Mutating a nanobody against a bacterial helix-turn-helix protein

A surface rich in acidic side chains, glutamines and small residues poses a chemical problem: its polar groups are already well served by water, and its small residues offer little to grip. The site studied here, on a helix-turn-helix protein from Pseudomonadota, was such a surface. All structures and effects on binding below were computed, and none was tested experimentally.

Target sequence: MISAAQCRAARALIEWSREQLSEASGIDVDVIRDFEYRTRQPGDPVRQQLQEALEQAGAVFLAENGAGEGVRLKFNRRAVQAIRRWETEGGTAGEDDV

Starting nanobody sequence: QVQLQESGGGLVQPGGSLRLSCAASGSDFDDSRFGWYRQVPGKERELVATIGSDDNTAFADSARGRFTISRGNAKNTVYLQMNNLKPEDTAVYYCWSREKLSPHGGTWGQGTQVTVSS

A model of the two together, with the target as the first chain:
């Protein structure tokens, strides 16, 4: 689940204001600000909503595996190709082309 | 433009149950994320429950174990089942939705009042 630092970093990478994240997540901008400044810790559903909004905008959150937490941008061309392959091959997704 | 209509609110005794409905129109329901928020007058809106397009769910600590969220794709409707209601659950409950590829922010419903009398 994302940290305050990851939230700030992801917003910077995707070039979003707190207001844009608020609109994309339904979370009040003051809640986002207090989370990012560590003045109030939000509950799990708030952090999950923020994370999902940022992921849908192209952020990828890196789990701490001895190297610390991180954030990167999704590779748009690779993501598009993976989505197309998943849809056309019918492998793990089980969804067919329409 | 997506439109959301909440229903199922009302007056209930402590320990009672209510099921809220959020009917969505004008949207790609299957690709949408939904949340139920609540607001007590003069307080910040609180996120109570979420359901993603993959049907993954999350709940506030105040709701965990008492509330469940589900979707009825055939009816384009999201449900919030609220059990063992307490006076502190009294609020206006809002449905919120956002399509995965929406260029806009999410959409709010008009709200439905839930009152748990002591």
């Amino acid at each position: 689940m994302i940290s305050a630092a990851q939230c700030r970093a992801a917003r910077a990478l995707i070039e979003w204001s707190r207001e844009q994240l608020s609109e994309a997540s339904g979370i009040d901008v003051d809640v986002i600000r207090d989370f990012e400044y560590r003045t109030r810790q939000p509950g799990d559903p708030v952090r999950q909503q923020l994370q999902e909004a940022l992921e849908q905008a192209g952020a990828v959150f890196l789990a701490e595996n001895g190297a610390g937490e991180g954030v990167r941008l999704k590779f748009n061309r690779r993501a598009v190709q993976a989505i197309r392959r998943w849809e056309t091959e019918g492998g793990t997704a089980g969804e067919d082309d329409v | 433009q997506v439109q959301l209509q909440e229903s199922g609110g009302g007056l209930v005794q402590p320990g009672g149950s209510l099921r809220l409905s959020c009917a969505a129109s004008g949207s790609d329901f299957d690709d949408s994320r939904f949340g139920w928020y609540r607001q007590v007058p003069g307080k910040e809106r609180e996120l109570v429950a979420t359901i993603g397009s993959d049907d993954n769910t999350a709940f506030a600590d105040s709701a965990r174990g008492r509330f469940t969220i589900s979707r009825g794709n055939a009816k384009n409707t999201v449900y919030l089942q609220m059990n063992n209601l307490k006076p502190e659950d009294t609020a206006v409950y809002y449905c919120w939705s956002r399509e995965k590829l929406s260029p806009h922010g999410g959409t709010w419903g008009q709200g439905t009042q839930v009152t748990v009398s002591s």

Residues are numbered sequentially along each chain, without an antibody numbering scheme. In the starting model, the binder's framework residues Y37 and W108 and its CDR3 residue W96 gathered around target G26, while L47 lay against target I27, P45, V46 and Q49. Binder R33 reached target A24, Q49 and Q56, and binder E44 formed a salt bridge with target R40. Each round mutated the current lead, the best design up to that point, and was compared with it. All mutations were in the binder.

Round 1. R33G with W96F rendered the binder less potent at binding the target, by prediction. In CDR1, R33 had hydrogen-bonded to target Q49, Q56 and the A24 backbone, while W96 covered target A24, S25 and G26. The variant had no reliable placement on the target. Glycine removes the side chain and phenylalanine offers a smaller ring, so either loss could have mattered. The starting design remained the lead.

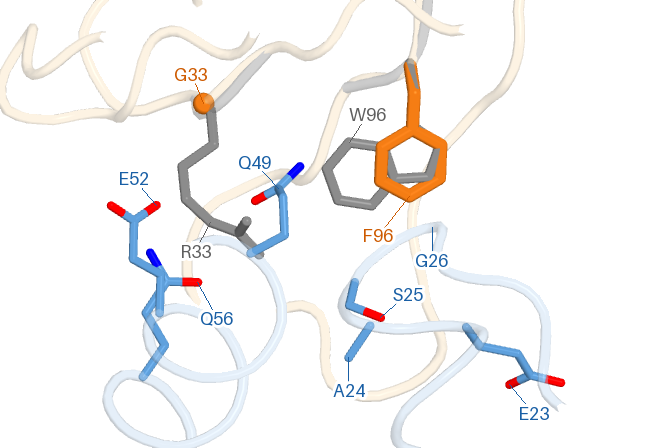
R33G and W96F laid onto the earlier pose near target A24, G26, Q49 and Q56, with old side chains gray, new ones orange and target residues blue. Each close-up shows one of several predicted models, with close polar atoms joined by dashes; the text counts only contacts that most of the models share.

Round 2. With R33K, A58T and H104M, predicted binding went up. K33 kept the hydrogen bond to target Q49 and traded arginine's bonds to A24 and Q56 for a salt bridge with E52. In CDR2, T58 only grazed target P45, where alanine had packed, and CDR3 position 104 made no lasting contact with either side chain. The binder also shifted: its R98 and the backbones of E99 and K100 gained hydrogen bonds to target Q56, while its L47 and T50 left Q49 and its R64 lost a salt bridge to target D44. The new charge pair was a plausible contributor, though it could not be separated from the other changes. All three mutations were carried forward.

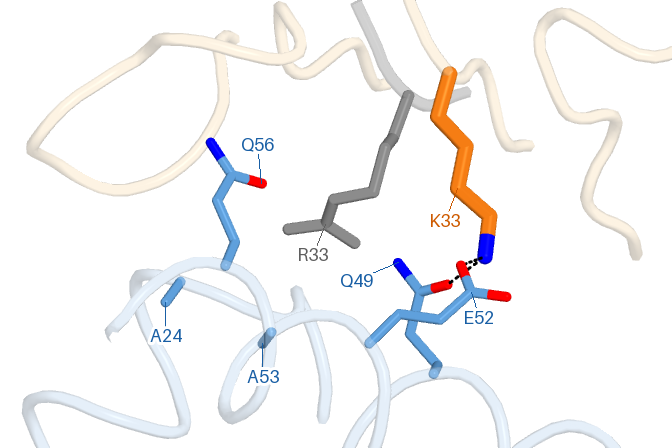
R33K beside target A24, Q49, E52 and Q56.

Round 3. When P103V and G105M were applied in CDR3, binding was expected to weaken. P103 had no persistent target contact, and G105 only brushed target E23 and A24, yet the variant could not be positioned with confidence. Those sparse contacts did not explain the result, although replacing proline and glycine can alter a loop's shape. The lead was unchanged.

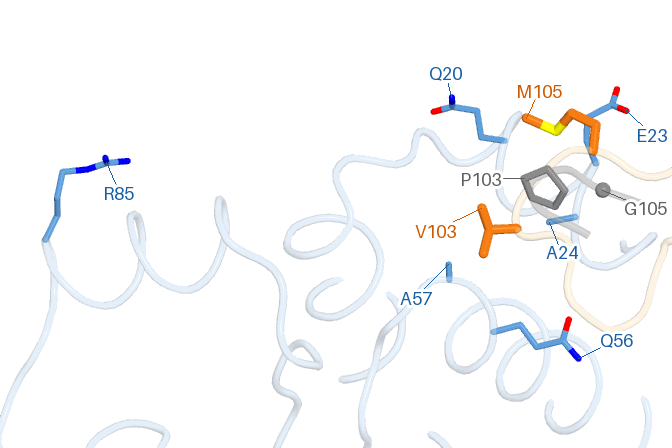
P103V and G105M with target Q20, E23, A24 and Q56.

Round 4. The modeled affinity of the T58N and W96F variant was far lower than that of the current lead. T58 had sat at the edge of target P45, and W96 had rested on target S25 and Q49. No dependable complex emerged. This second setback involving W96F suggested that the broad indole ring suited the target's small residues, but asparagine also removed a methyl group near P45. Both mutations were dropped.

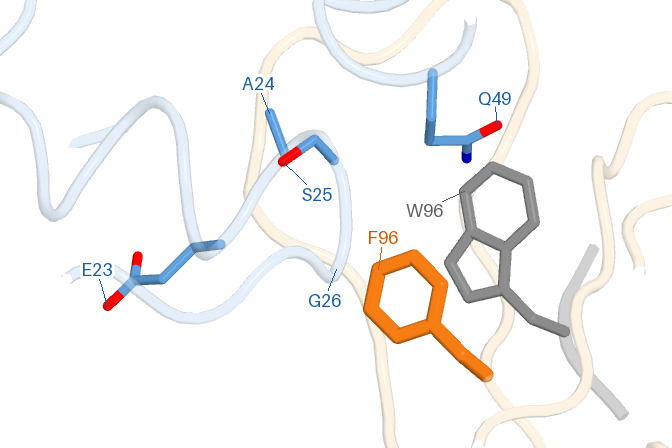
W96F beside target A24, S25, G26 and Q49.

Round 5. For binding to the target, K33S with F59W was predicted to be strongly detrimental. K33 had engaged target Q49 and E52, whereas F59, in CDR2, had only skimmed P45. The variant's binding mode was unresolved. Serine has neither lysine's reach nor its charge, and tryptophan added bulk at the margin of the site. Neither was kept.

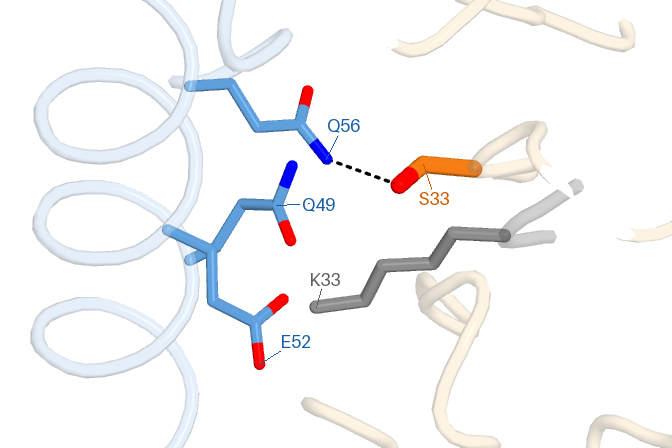
K33S with target Q49, E52 and Q56.

Round 6. The sequence containing K33Y and F59Y was computed to bind the target much more loosely, and it too lacked a trustworthy pose. Tyrosine at 33 offered length and a hydrogen-bonding group but could not form lysine's salt bridge with target E52. Because F59Y added only a hydroxyl to a residue with marginal P45 contact, the lost charge seemed the likelier cause. The lead stood.

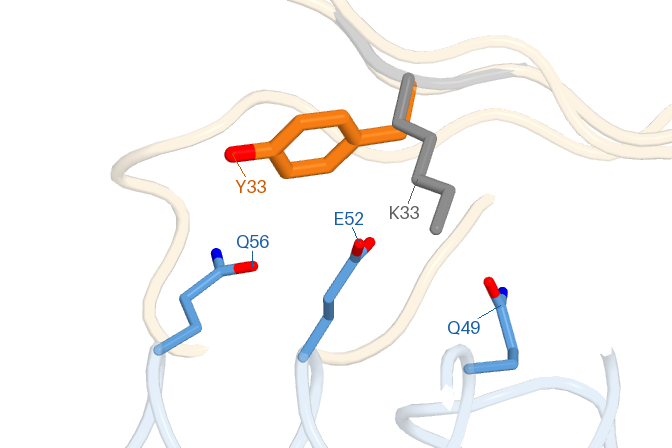
K33Y laid onto the earlier pose near target Q49, E52 and Q56.

Round 7. T58V with R98K left the binder's predicted potency about the same. V58 packed against target P45 and Q48, more fully than threonine had. In CDR3, K98 leaned on target A24 but lacked arginine's hydrogen bonds to the A24 backbone and Q56. Elsewhere, binder W96 gained contact with A24, L47 lost V46, and E99 lost its backbone bond to Q56. Better packing may have offset lost hydrogen bonds, or both conservative swaps may have mattered little. The lead kept T58 and R98.

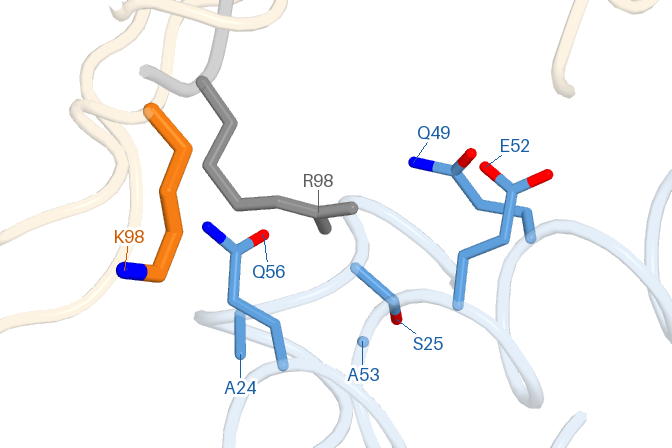
R98K beside target A24, E52 and Q56.

Round 8. With F59I and R98Y, computed binding went down sharply. F59 had little contact to lose, but R98 had linked the target's A24 backbone and Q56. The model gave no credible arrangement for the variant. Lysine had been tolerated at 98, so a flexible, positive side chain may have suited this acidic neighborhood better than a rigid ring, although isoleucine at 59 could also have been responsible. The pair was discarded.

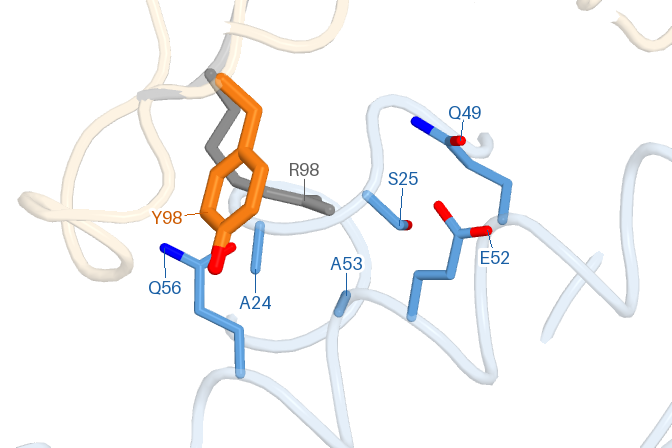
R98Y laid onto the earlier pose near target A24, E52 and Q56.

Round 9. When P103R and G106I were applied, binding was expected to weaken greatly. P103 had no stable contact, and G106, also in CDR3, lay just within reach of target E23 and A24. The variant's position on the target was uncertain. A bulky, branched residue may have fitted poorly so near the target helix, or losing proline may have disturbed the loop. The lead did not change.

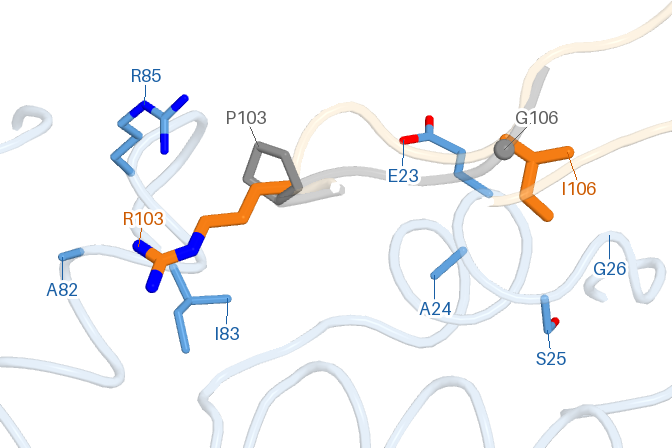
P103R and G106I laid onto the earlier pose, with target E23, A24, S25 and G26.

Round 10. The F59L and G106S variant had a higher predicted affinity than the current lead. L59 touched target P45 as lightly as phenylalanine had, while S106 turned a glancing contact into a hydrogen bond with the target's E23 backbone. Serine can supply a donor while taking up little room, which offered the more visible explanation, though leucine may have helped. Both mutations entered the lead.

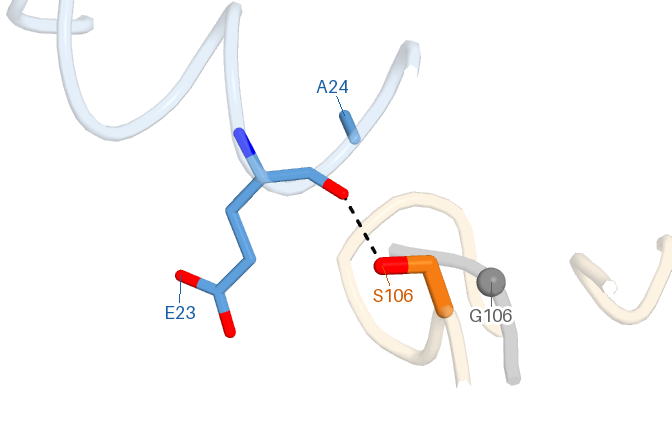
G106S beside target E23 and A24.

Round 11. For binding, K100N with G105K, both in CDR3, was modeled as strongly beneficial. N100 preserved the backbone hydrogen bond to target Q56 and added packing against it. K105 only just reached target E23, where glycine had made no steady contact. Around them, binder R98 gained a salt bridge with target E52, K33 packed on E52, and W96 packed on A24. Binder E44, R45 and E99 lost contacts with target D28, G26 and Q56, respectively. Moving a positive charge along the loop may have helped CDR3 settle against the acidic surface. This variant became the lead.

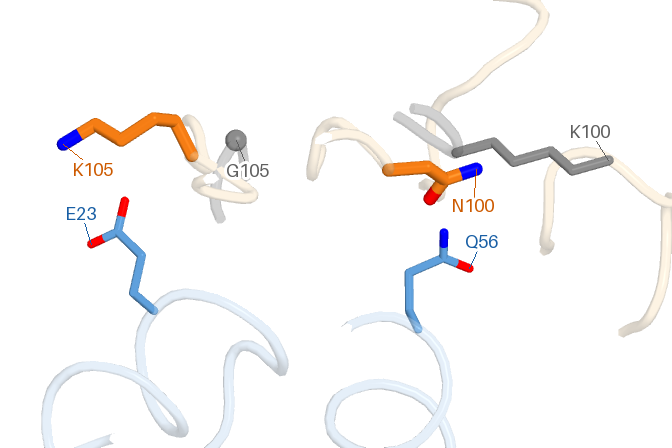
K100N and G105K with target Q56 and E23.

Round 12. The sequence containing T58S and K105D was predicted to bind far more loosely. T58 had by now packed on target P45, whereas serine, lacking its methyl group, only grazed P45 and Q48. D105 made no lasting contact and may have been repelled by target E23. The loop also rearranged: binder M104 left target A24 and A53 for Q20 and E23, P103 met W16, and N100 lost its bond to Q56. These new contacts evidently did not compensate, and the lead was retained.

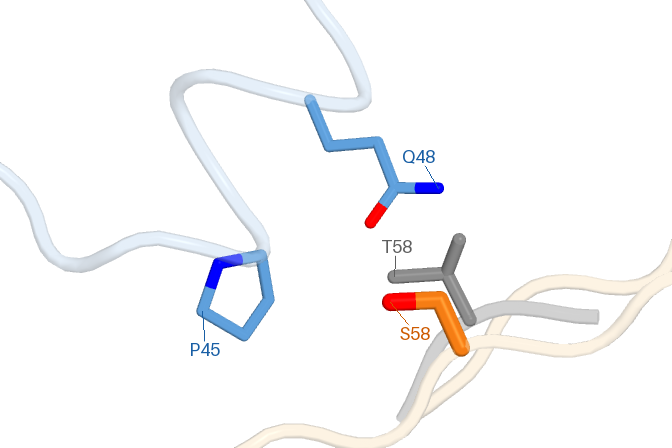
T58S beside target P45 and Q48.

Round 13. L59F with N100D made the binder less potent in the model. The restored F59 skimmed target P45 just as leucine had. D100 kept the backbone hydrogen bond to target Q56 but lost the packing, and binder M104 lost contact with A24. Aspartate is close to asparagine in shape, so its negative charge may have been the difficulty, though the reversion at 59 could have contributed. Neither was adopted.

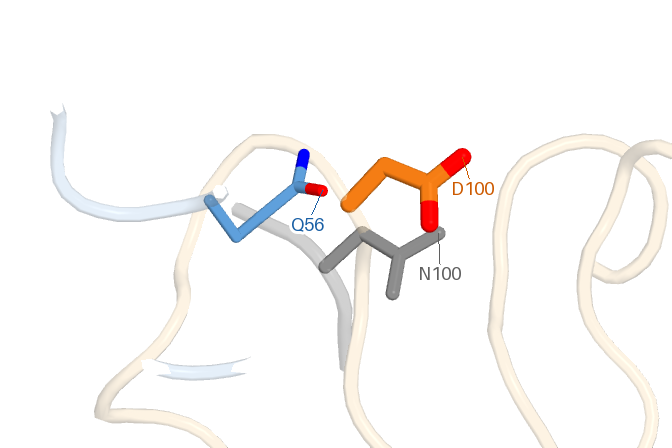
N100D beside target Q56.

Round 14. With T58K and L59I, predicted binding fell steeply. T58 had rested on target P45, with L59 at its fringe, and the variant found no convincing pose. A long, charged lysine seemed a poor match for the proline ring, but isoleucine at 59 had also appeared in the unfavorable round 8. The lead stayed as it was.

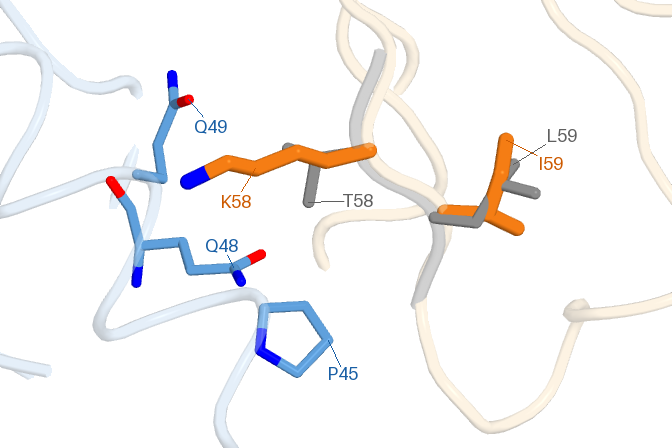
T58K and L59I laid onto the earlier pose near target P45, Q48 and Q49.

Round 15. When T58Y and L59F were applied, binding was expected to weaken markedly. Y58 packed on target Q48 instead of P45, while F59 remained peripheral. Binder P103 gained contacts with target Q56 and A57, but W96 and M104 both lost A24, and N100 lost its bond to Q56. The large ring at 58 may have nudged the binder and unseated CDR3. Both mutations were set aside.

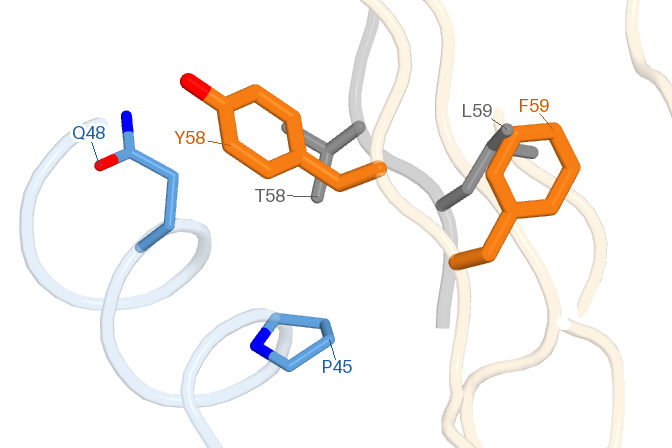
T58Y and L59F beside target P45 and Q48.

Round 16. The K33I, R98F and S106D variant had a far lower computed affinity than the current lead. K33 and R98 had both formed salt bridges with target E52, and S106 had hydrogen-bonded to the backbone and side chain of target E23. The variant could not be placed reliably. It removed E52's positive partners and introduced an acid near E23, any of which could have been costly. It was not kept.

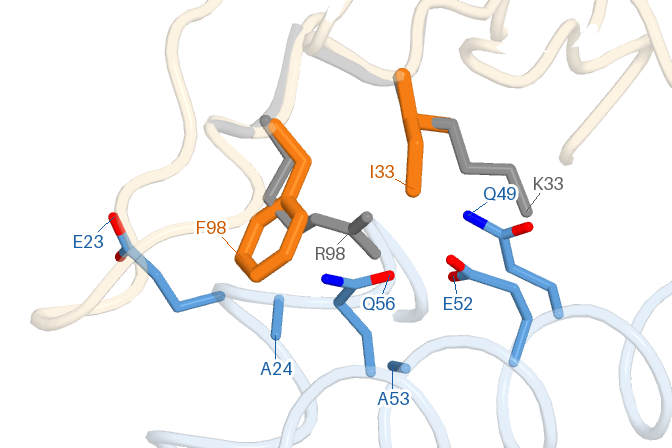
K33I and R98F laid onto the earlier pose near target A24, Q49, E52 and Q56.

The best design overall came from round 11 and carried R33K, A58T, F59L, K100N, H104M, G105K and G106S. It was predicted to bind far better than the starting nanobody, with a confidently modeled interface.

Final sequence: QVQLQESGGGLVQPGGSLRLSCAASGSDFDDSKFGWYRQVPGKERELVATIGSDDNTTLADSARGRFTISRGNAKNTVYLQMNNLKPEDTAVYYCWSRENLSPMKSTWGQGTQVTVSS

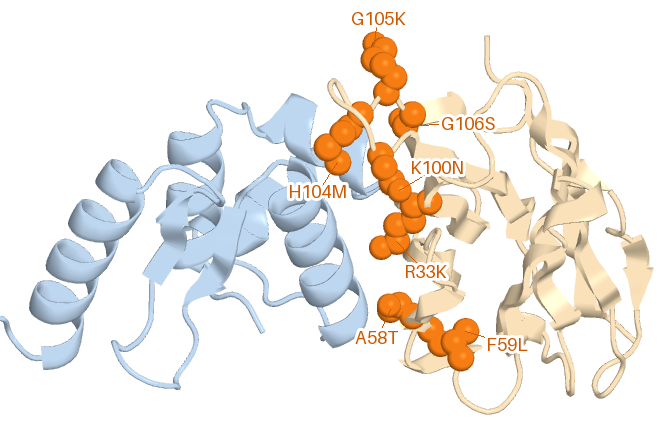
The final complex, with the target pale blue, the binder pale orange and side chains that differ from the start shown as orange spheres.

Because mutations were always tested in combination, the preferences at individual positions remained inferences. The predictions favored flexible, positive side chains at binder positions 33 and 98, where lysine and arginine paired with target E52 and hydrogen-bonded to Q49 and the A24 backbone, respectively. Near target E23, they favored a small donor, S106, alongside K105, and at Q56 they favored the neutral N100.

The modeled packing came from binder W96 over target A24, S25 and G26, and from M104, which had no steady contact when introduced but ended up against target W16, A24, A53, Q56 and A57. Target P45 was best matched by a compact, branched threonine or valine at 58, with L59 beside it. Framework residues Y37, E44, L47 and W108 completed the interface and were never varied. The predictions disfavored designs that lost the positive charge at 33 or 98, added acids at 100, 105 or 106, shrank W96, replaced P103, or put bulky side chains at 58 or 106.